Reshaping a minibinder against a hemerythrin domain protein

A tyrosine on one of the target's helices is the landmark of this site, offering both an aromatic ring to lean against and a hydroxyl for hydrogen bonding. The target is a hemerythrin domain-containing protein from Alteromonadaceae, and the binder is a 72-residue miniprotein that meets it with two helices.

Target sequence: MKIFEAIRQDHEKQRLLLKILAETSGDTAARREYYQDLKAQIKGHAVAEERHFYAKLIDKEAAPDLPRHAIAEHHEIDEILEKLDETEMSSPVWLRYLKNLQEKVEHHLAEEEQEFFQVAGRLLNEFEKESLADEYREEMAQELVAN

Starting binder: MRRRRRRTPEDEEEFREVFEAQAEIAEALKKIYQRYKKLAERDGVSPAQNERLEEHVKRHLKQVRERLRRLQ

A model of the two together, with the target as the first chain:
Amino acid sequence: MKIFEAIRQDHEKQRLLLKILAETSGDTAARREYYQDLKAQIKGHAVAEERHFYAKLIDKEAAPDLPRHAIAEHHEIDEILEKLDETEMSSPVWLRYLKNLQEKVEHHLAEEEQEFFQVAGRLLNEFEKESLADEYREEMAQELVAN
Amino acid sequence: MRRRRRRTPEDEEEFREVFEAQAEIAEALKKIYQRYKKLAERDGVSPAQNERLEEHVKRHLKQVRERLRRLQ
């Protein structure tokens, strides 16, 4: 699996976890367990992308605005996660914040897949795509254990 | 204006890699859904809610396969 497919795999996991959570009601074991899984996925993915994928693109290309924009969106997502963490899962407000999170995450993932991957695909050779995949997946594994 | 390029052995290997990635992604998503289904059953989620969610997941997996097929 190369870097774009590795990132896409984690994007699809986030999309599925968000869909599952949006269908939950109240403070249940499923909501609690899957929200922790989602949080670990989002936070670990952001770290792995920033440390390996975005860092490589910044080194290679003259338009750093794409990584800067993506990092800013990661921060916005973190802010919504903080609101969710401070809200009782039994509250209707929790589900409203989750749906806001879903909208922000899905927008960010789609932007990345539609624009960012095309630009990066022209800048990275096949060896770099394989090497970044290894680095990204190793970082993801470490981040998921730590969270 | 460009002539359609004939597929090379390298093109065929790239297509195989995409199909393998698709299968890996689909399997990971199926595992996530199956675990959720077991947790939801323990929480007393109705069969109708589980059926609607299963249809959403099936549509999601189909969309994933279609997005990967459009890879060039």

That tyrosine is target Y34, which sits among binder I32, R35, Y36 and L39. Nearby lie the target's greasy L16 and I20 and its charged R8, E12 and K13. All structures and outcomes here come from computation, with no experiment behind them. Each variant is compared with the reference, the best design up to that point.

1. Would the L29->I + R35->V variant be predicted to bind less well than the reference? Yes, far less well. In the binder's first helix, L29 rests against target E12, K13 and L16, while R35 lies against target Y34 and forms a salt bridge with D37. Valine cannot make that bridge, and both replacements branch near the backbone, which suits helices less. The variant has no reliable placement, so either mutation could be responsible.

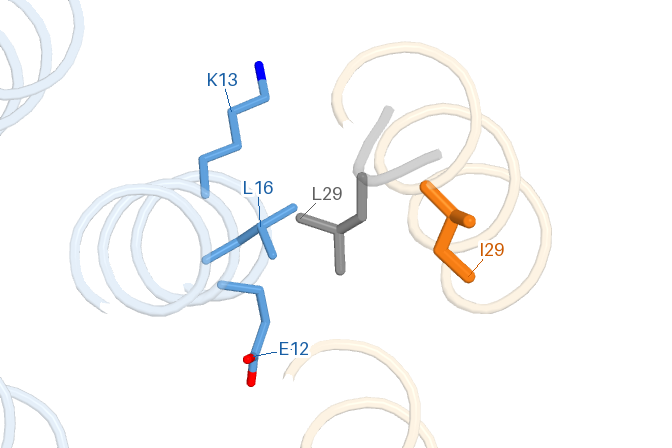
L29->I overlaid near target E12, K13 and L16, with the old side chain gray, the new one orange and target residues blue. Here and below, any dashes link polar atoms that lie close in one sampled model; the description keeps to bonds found in a majority of the models.

2. Where does I32->V + Q63->R fall in the prediction: stronger binder, weaker binder or no change? Much weaker binder. Binder I32 nestles against target K13, L16 and Y34, whereas Q63, on the second helix, only grazes target K19. Valine is a carbon shorter and may leave a gap, but no dependable complex emerges to confirm this.

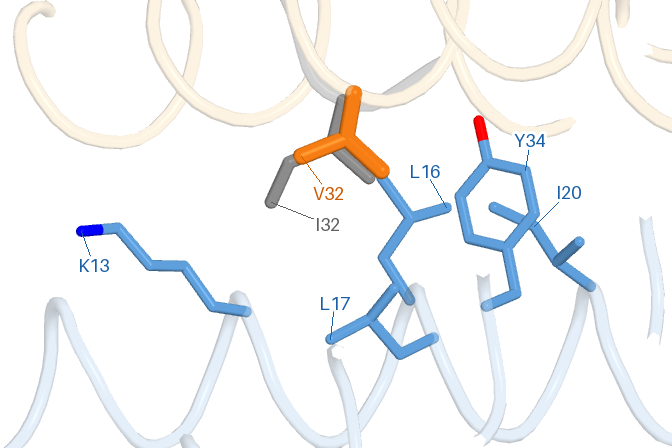
I32->V with target K13, L16, L17, I20 and Y34.

3. Does R35->I + L53->I + Q63->E reduce predicted binding? Yes, sharply, and the binder's position becomes uncertain. Binder R35 again gives up the charge that pairs with target D37. L53, on the second helix, changes shape where it meets target I20, and the peripheral Q63 turns acidic. Their effects cannot be separated.

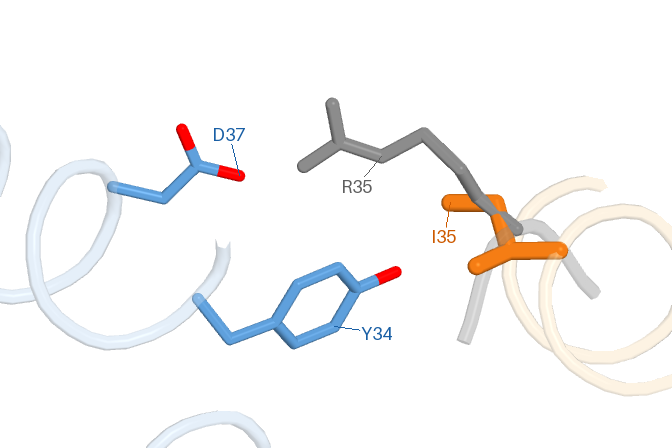
R35->I overlaid beside target Y34 and D37.

4. Is I25->M + R35->Q + A40->S expected to bind less well? Yes, by a wide margin. In the reference, binder I25 touches target Q9 and E12, and A40 skims target A30. Glutamine keeps some of R35's reach but none of its charge. That may matter, though the prediction gives no trustworthy arrangement to inspect.

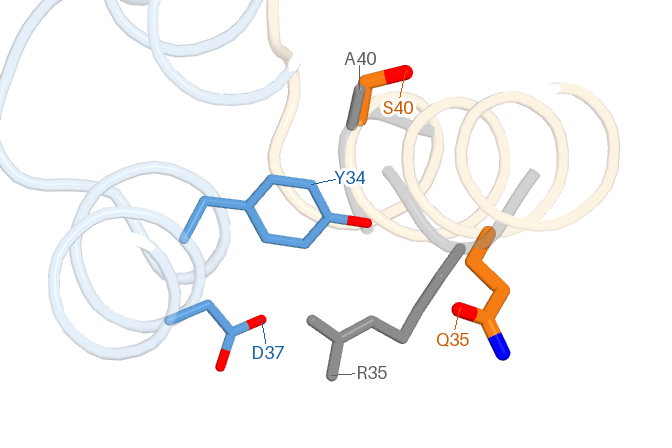
R35->Q + A40->S overlaid near target Y34 and D37.

5. Is I25->E + V64->A a predicted gain, loss or draw? A gain, and it becomes the reference. Binder E25 keeps isoleucine's contacts with target Q9 and E12, despite sharing E12's charge, while A64 loses valine's contact with E12. These changes hardly explain an improvement, but a small resettling might. Binder V18 now meets target E5, L53 reaches target K19, and the backbone of A21 hydrogen bonds to target Q9. Some contacts fade, including that of binder E24 with target M1.

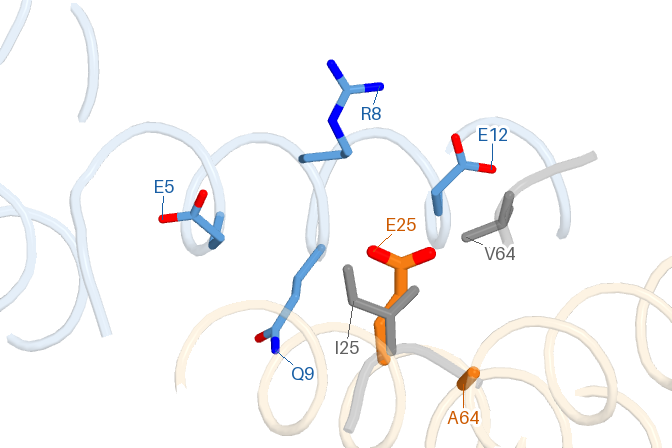
I25->E + V64->A with target E5, R8, Q9 and E12.

6. Does E24->S + L53->Q lower the computed binding? Yes, greatly. Binder E24 forms a salt bridge with target R137, which a short, neutral serine cannot replace. Glutamine puts a polar group where binder L53 covers target K19 and I20. Both losses are plausible causes, but the variant finds no convincing fit.

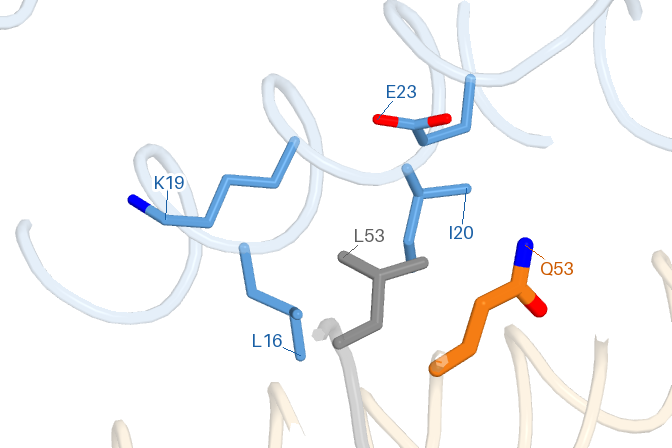
L53->Q overlaid near target L16, K19, I20 and E23.

7. Would E24->L + R35->A be modelled as a poorer binder? Yes, a far poorer one, with no clear docking position. The mutations remove a salt bridge near each end of the interface: binder E24 with target R137, and binder R35 with its present partner, target E33. Alanine also offers target Y34 little surface. Both replacements favor helices, which apparently does not compensate.

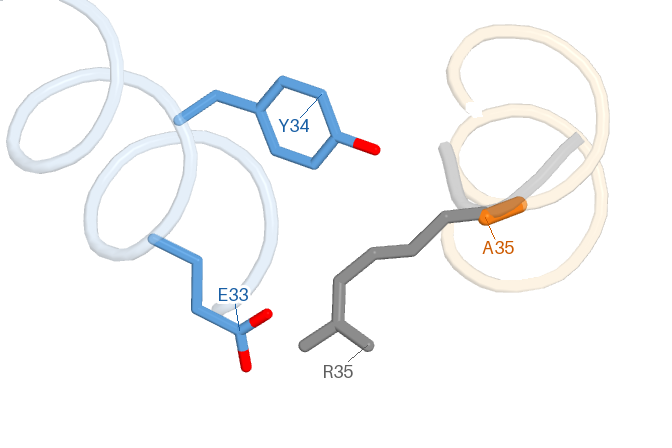
R35->A overlaid beside target E33 and Y34.

8. How does the prediction sort E25->L + L39->K: stronger, weaker or unchanged? Weaker. Binder L25 still touches target Q9 and E12, without the charge repulsion. K39 gains a salt bridge to target E33 but loses leucine's contact with Y34, and binder V18 and A21 slip away from target E5. Covering the tyrosine may be worth more than the new ion pair, although neither mutation is tested alone.

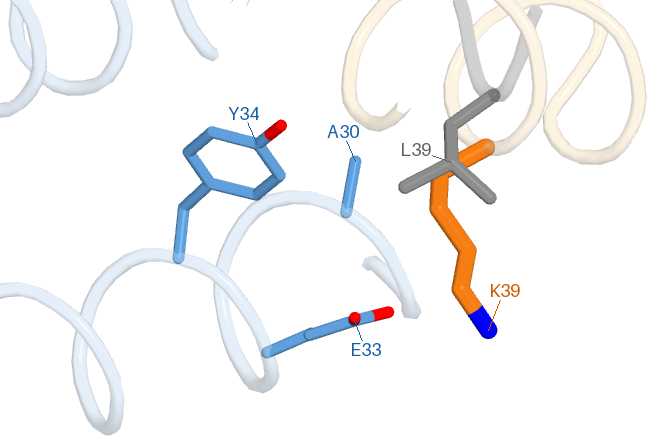
L39->K with target A30, E33 and Y34.

9. Does E25->Y + Y33->F cut predicted binding? Yes, severely. A bulky ring replaces binder E25 beside target Q9 and E12, and binder Y33, which only brushes target L16, loses its hydroxyl. Crowding at position 25 is conceivable, but without a credible model of the complex it remains a guess.

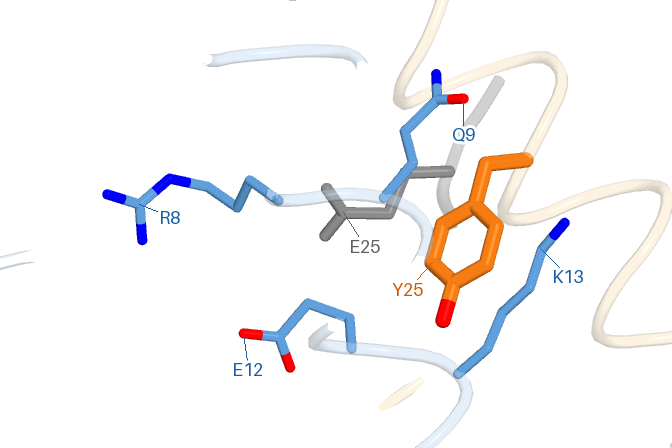
E25->Y overlaid near target R8, Q9, E12 and K13.

10. Should we expect E24->K + D43->R + L53->K to bind less well? Yes, the predicted drop is large, and the binder has no settled position. Every mutation adds positive charge. Binder K24 would face target R137, turning attraction into repulsion, and K53 would bring a charge to target K19 and I20. The D43 being replaced lies only loosely against target T28, A29 and A30.

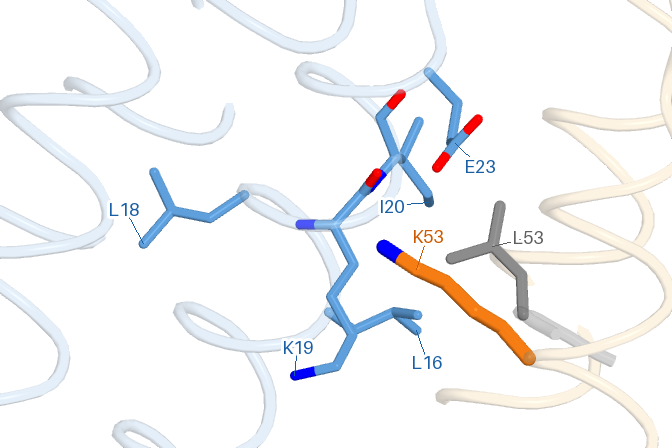
L53->K overlaid among target L16, L18, K19, I20 and E23.

11. Which predicted bin takes L39->H + D43->E + H56->F: stronger, weaker or no change? Weaker, by a long way. Histidine is more polar than binder L39, which covers target A30, E33 and Y34. Binder D43 lengthens near target T28, and H56, against target K19, becomes hydrophobic. No firm binding mode is found, so the result cannot be pinned on any one of them.

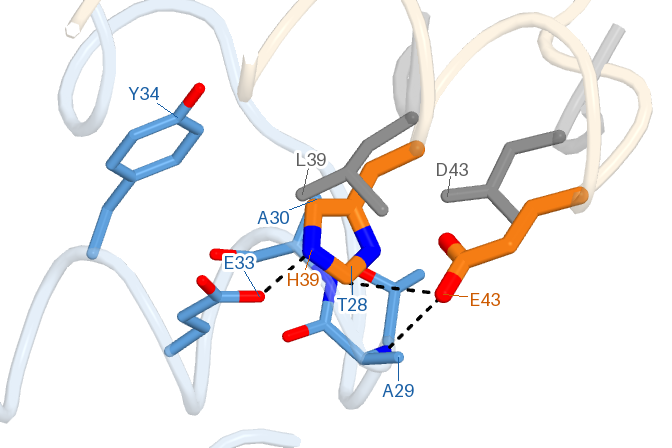
L39->H + D43->E with target T28, A29, A30, E33 and Y34.

12. Does E25->L + A28->Y weaken the modelled binding? Yes, it does. Binder L25 retains the contacts with target Q9 and E12, and Y28 presses against target K13, which alanine scarcely reaches. However, the binder shifts: L29 loses target E12 and K13, and V18 loses target E5, while I32 and D43 gain contacts. The ring may displace its neighbors, though leucine at 25 is shared with variant 8 and is also a suspect.

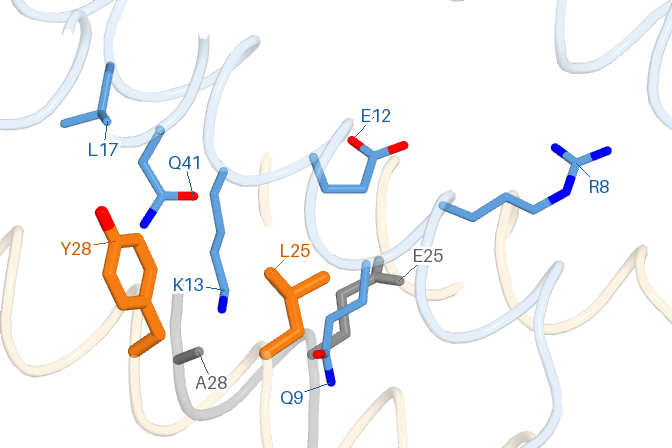
E25->L + A28->Y with target R8, Q9, E12 and K13.

13. Would A21->L + E24->D bind less well in the prediction? Yes, much less well, and its placement is doubtful. Binder A21 sits close to target M1 and E5, with its backbone bonded to Q9, so leucine may not fit. Aspartate keeps the charge of binder E24 but may fall short of target R137.

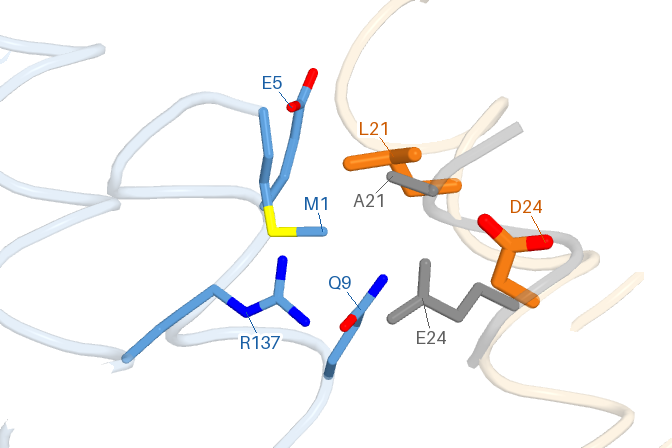
A21->L + E24->D with target M1, E5, Q9 and R137.

14. Does Y33->F + Y36->W come out as a stronger, weaker or unchanged binder in the model? Far weaker. Binder Y36 fits against target I20, A30 and Y34, and its backbone hydrogen bonds to Y34. Tryptophan might overfill that space, but no reliable structure shows it. The mutation at binder Y33, near target L16, also appears in variant 9 and cannot be cleared.

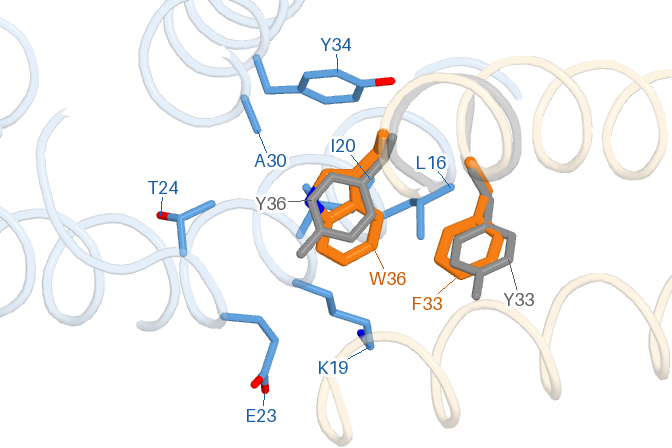
Y36->W + Y33->F overlaid near target L16, I20, A30 and Y34.

15. Does A28->V + D43->Y reduce the expected binding? Yes, steeply, leaving no well-defined complex. Binder A28 has only slight contact with target K13, as does D43 with target T28, A29 and A30. Such light contacts do not explain the loss, although both positions may lack room for bulkier side chains.

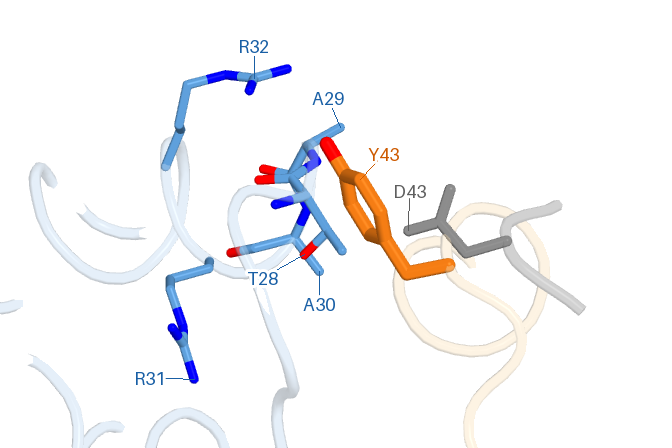
D43->Y overlaid near target T28, A29, A30, R31 and R32.

16. Would H56->F + R67->D be predicted to bind less well? No, it would bind better, and it becomes the reference. Binder H56 touches target K19, while F56 also reaches L16, plausibly extending the hydrophobic seam. Neither R67 nor D67 holds a steady target contact here, but binder H60 regains its starting hydrogen bond to target E12. The same phenylalanine appears in variant 11, so its neighbors in a set of mutations evidently matter.

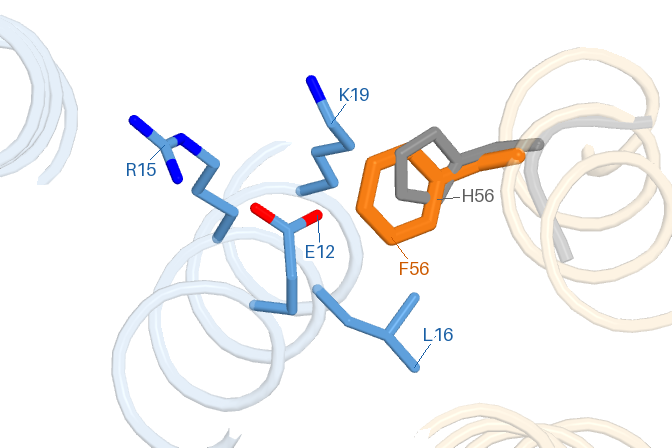
H56->F with target E12, R15, L16 and K19.

17. Where does the prediction place E25->M + L39->F + Q63->R: stronger, weaker or level? Stronger, and all three mutations are carried forward. Binder M25 removes the like charge beside target E12 and adds contact with R8. F39 covers target A29 and E33 as well as the A30 and Y34 that leucine now touches, while R63 just grazes target R8. Binder Q49 gains a hydrogen bond to target E23, although L53 loses target K19. Broader coverage is a likely reason, but M25 and R63 also occur in variants 4 and 2, so neither guarantees a gain.

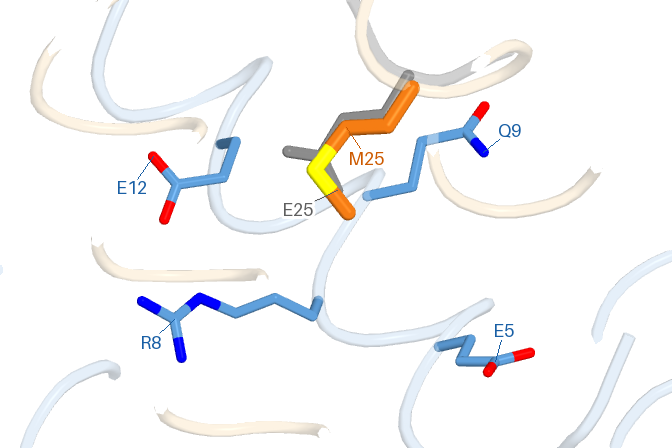
E25->M with target E5, R8, Q9 and E12.

18. Does F19->E + A21->S reduce predicted binding? No, it stays about the same, and the reference is kept. Binder position 19 has no lasting target contact with either side chain. Serine loosens binder A21's contact with target M1 and E5, but is probably small enough to be tolerated.

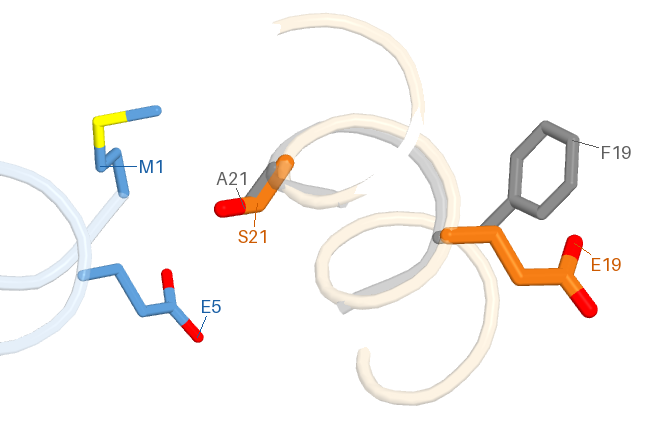
A21->S + F19->E with target M1 and E5.

19. Is A21->S + D43->E + Q49->T expected to bind less well? Yes, far less well. Binder S21 trades its contacts with target M1 and E5 for a backbone hydrogen bond to Q9. E43 reaches target T28 and bonds to the backbone of A29 and A30. T49 still touches target E23 but loses glutamine's hydrogen bond. Since serine is tolerated in variant 18, suspicion falls on the other two, though the contacts poorly explain so large a drop.

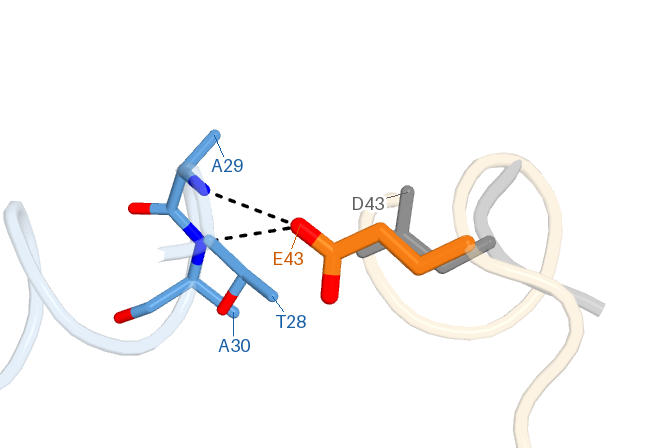
D43->E with target T28, A29 and A30.

The best design overall is variant 17, with a confidently modelled interface and far better predicted binding than the start. It differs from the start by I25->M + L39->F + H56->F + Q63->R + V64->A + R67->D. In this complex, binder D67 forms a salt bridge with target R8, and binder L68 and L71 lie against target F4.

Final binder: MRRRRRRTPEDEEEFREVFEAQAEMAEALKKIYQRYKKFAERDGVSPAQNERLEEFVKRHLKRAREDLRRLQ

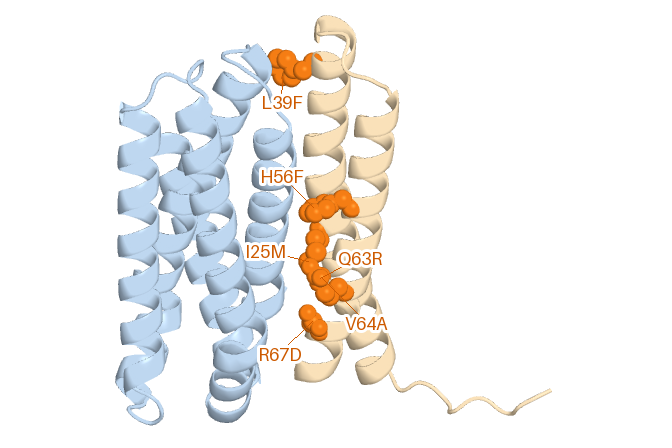
The whole final complex, with the target pale blue, the binder pale orange and side chains that differ from the start as orange spheres.

What does this target want from a binder? The predictions favor a continuous hydrophobic cover over target L16, I20 and Y34, supplied by binder L29, I32, Y36, L53 and V57, with phenylalanines at 39 and 56. They favor a flexible methionine at binder position 25, beside target R8, Q9 and E12, and small side chains at 21, 28 and 64. Around the rim, the favored design pairs binder E24 with target R137, R35 with target D37 and D67 with target R8, while binder H60 and Q49 hydrogen bond to target E12 and E23.

The predictions disfavor every variant that replaces binder E24, R35, D43 or L53, as well as those with lysine or histidine at 39, leucine or tyrosine at 25, or added bulk at 28 or 36. Because the mutations always come in groups, these are patterns to follow with caution, and a new salt bridge or hydrogen bond is no assurance of better predicted binding.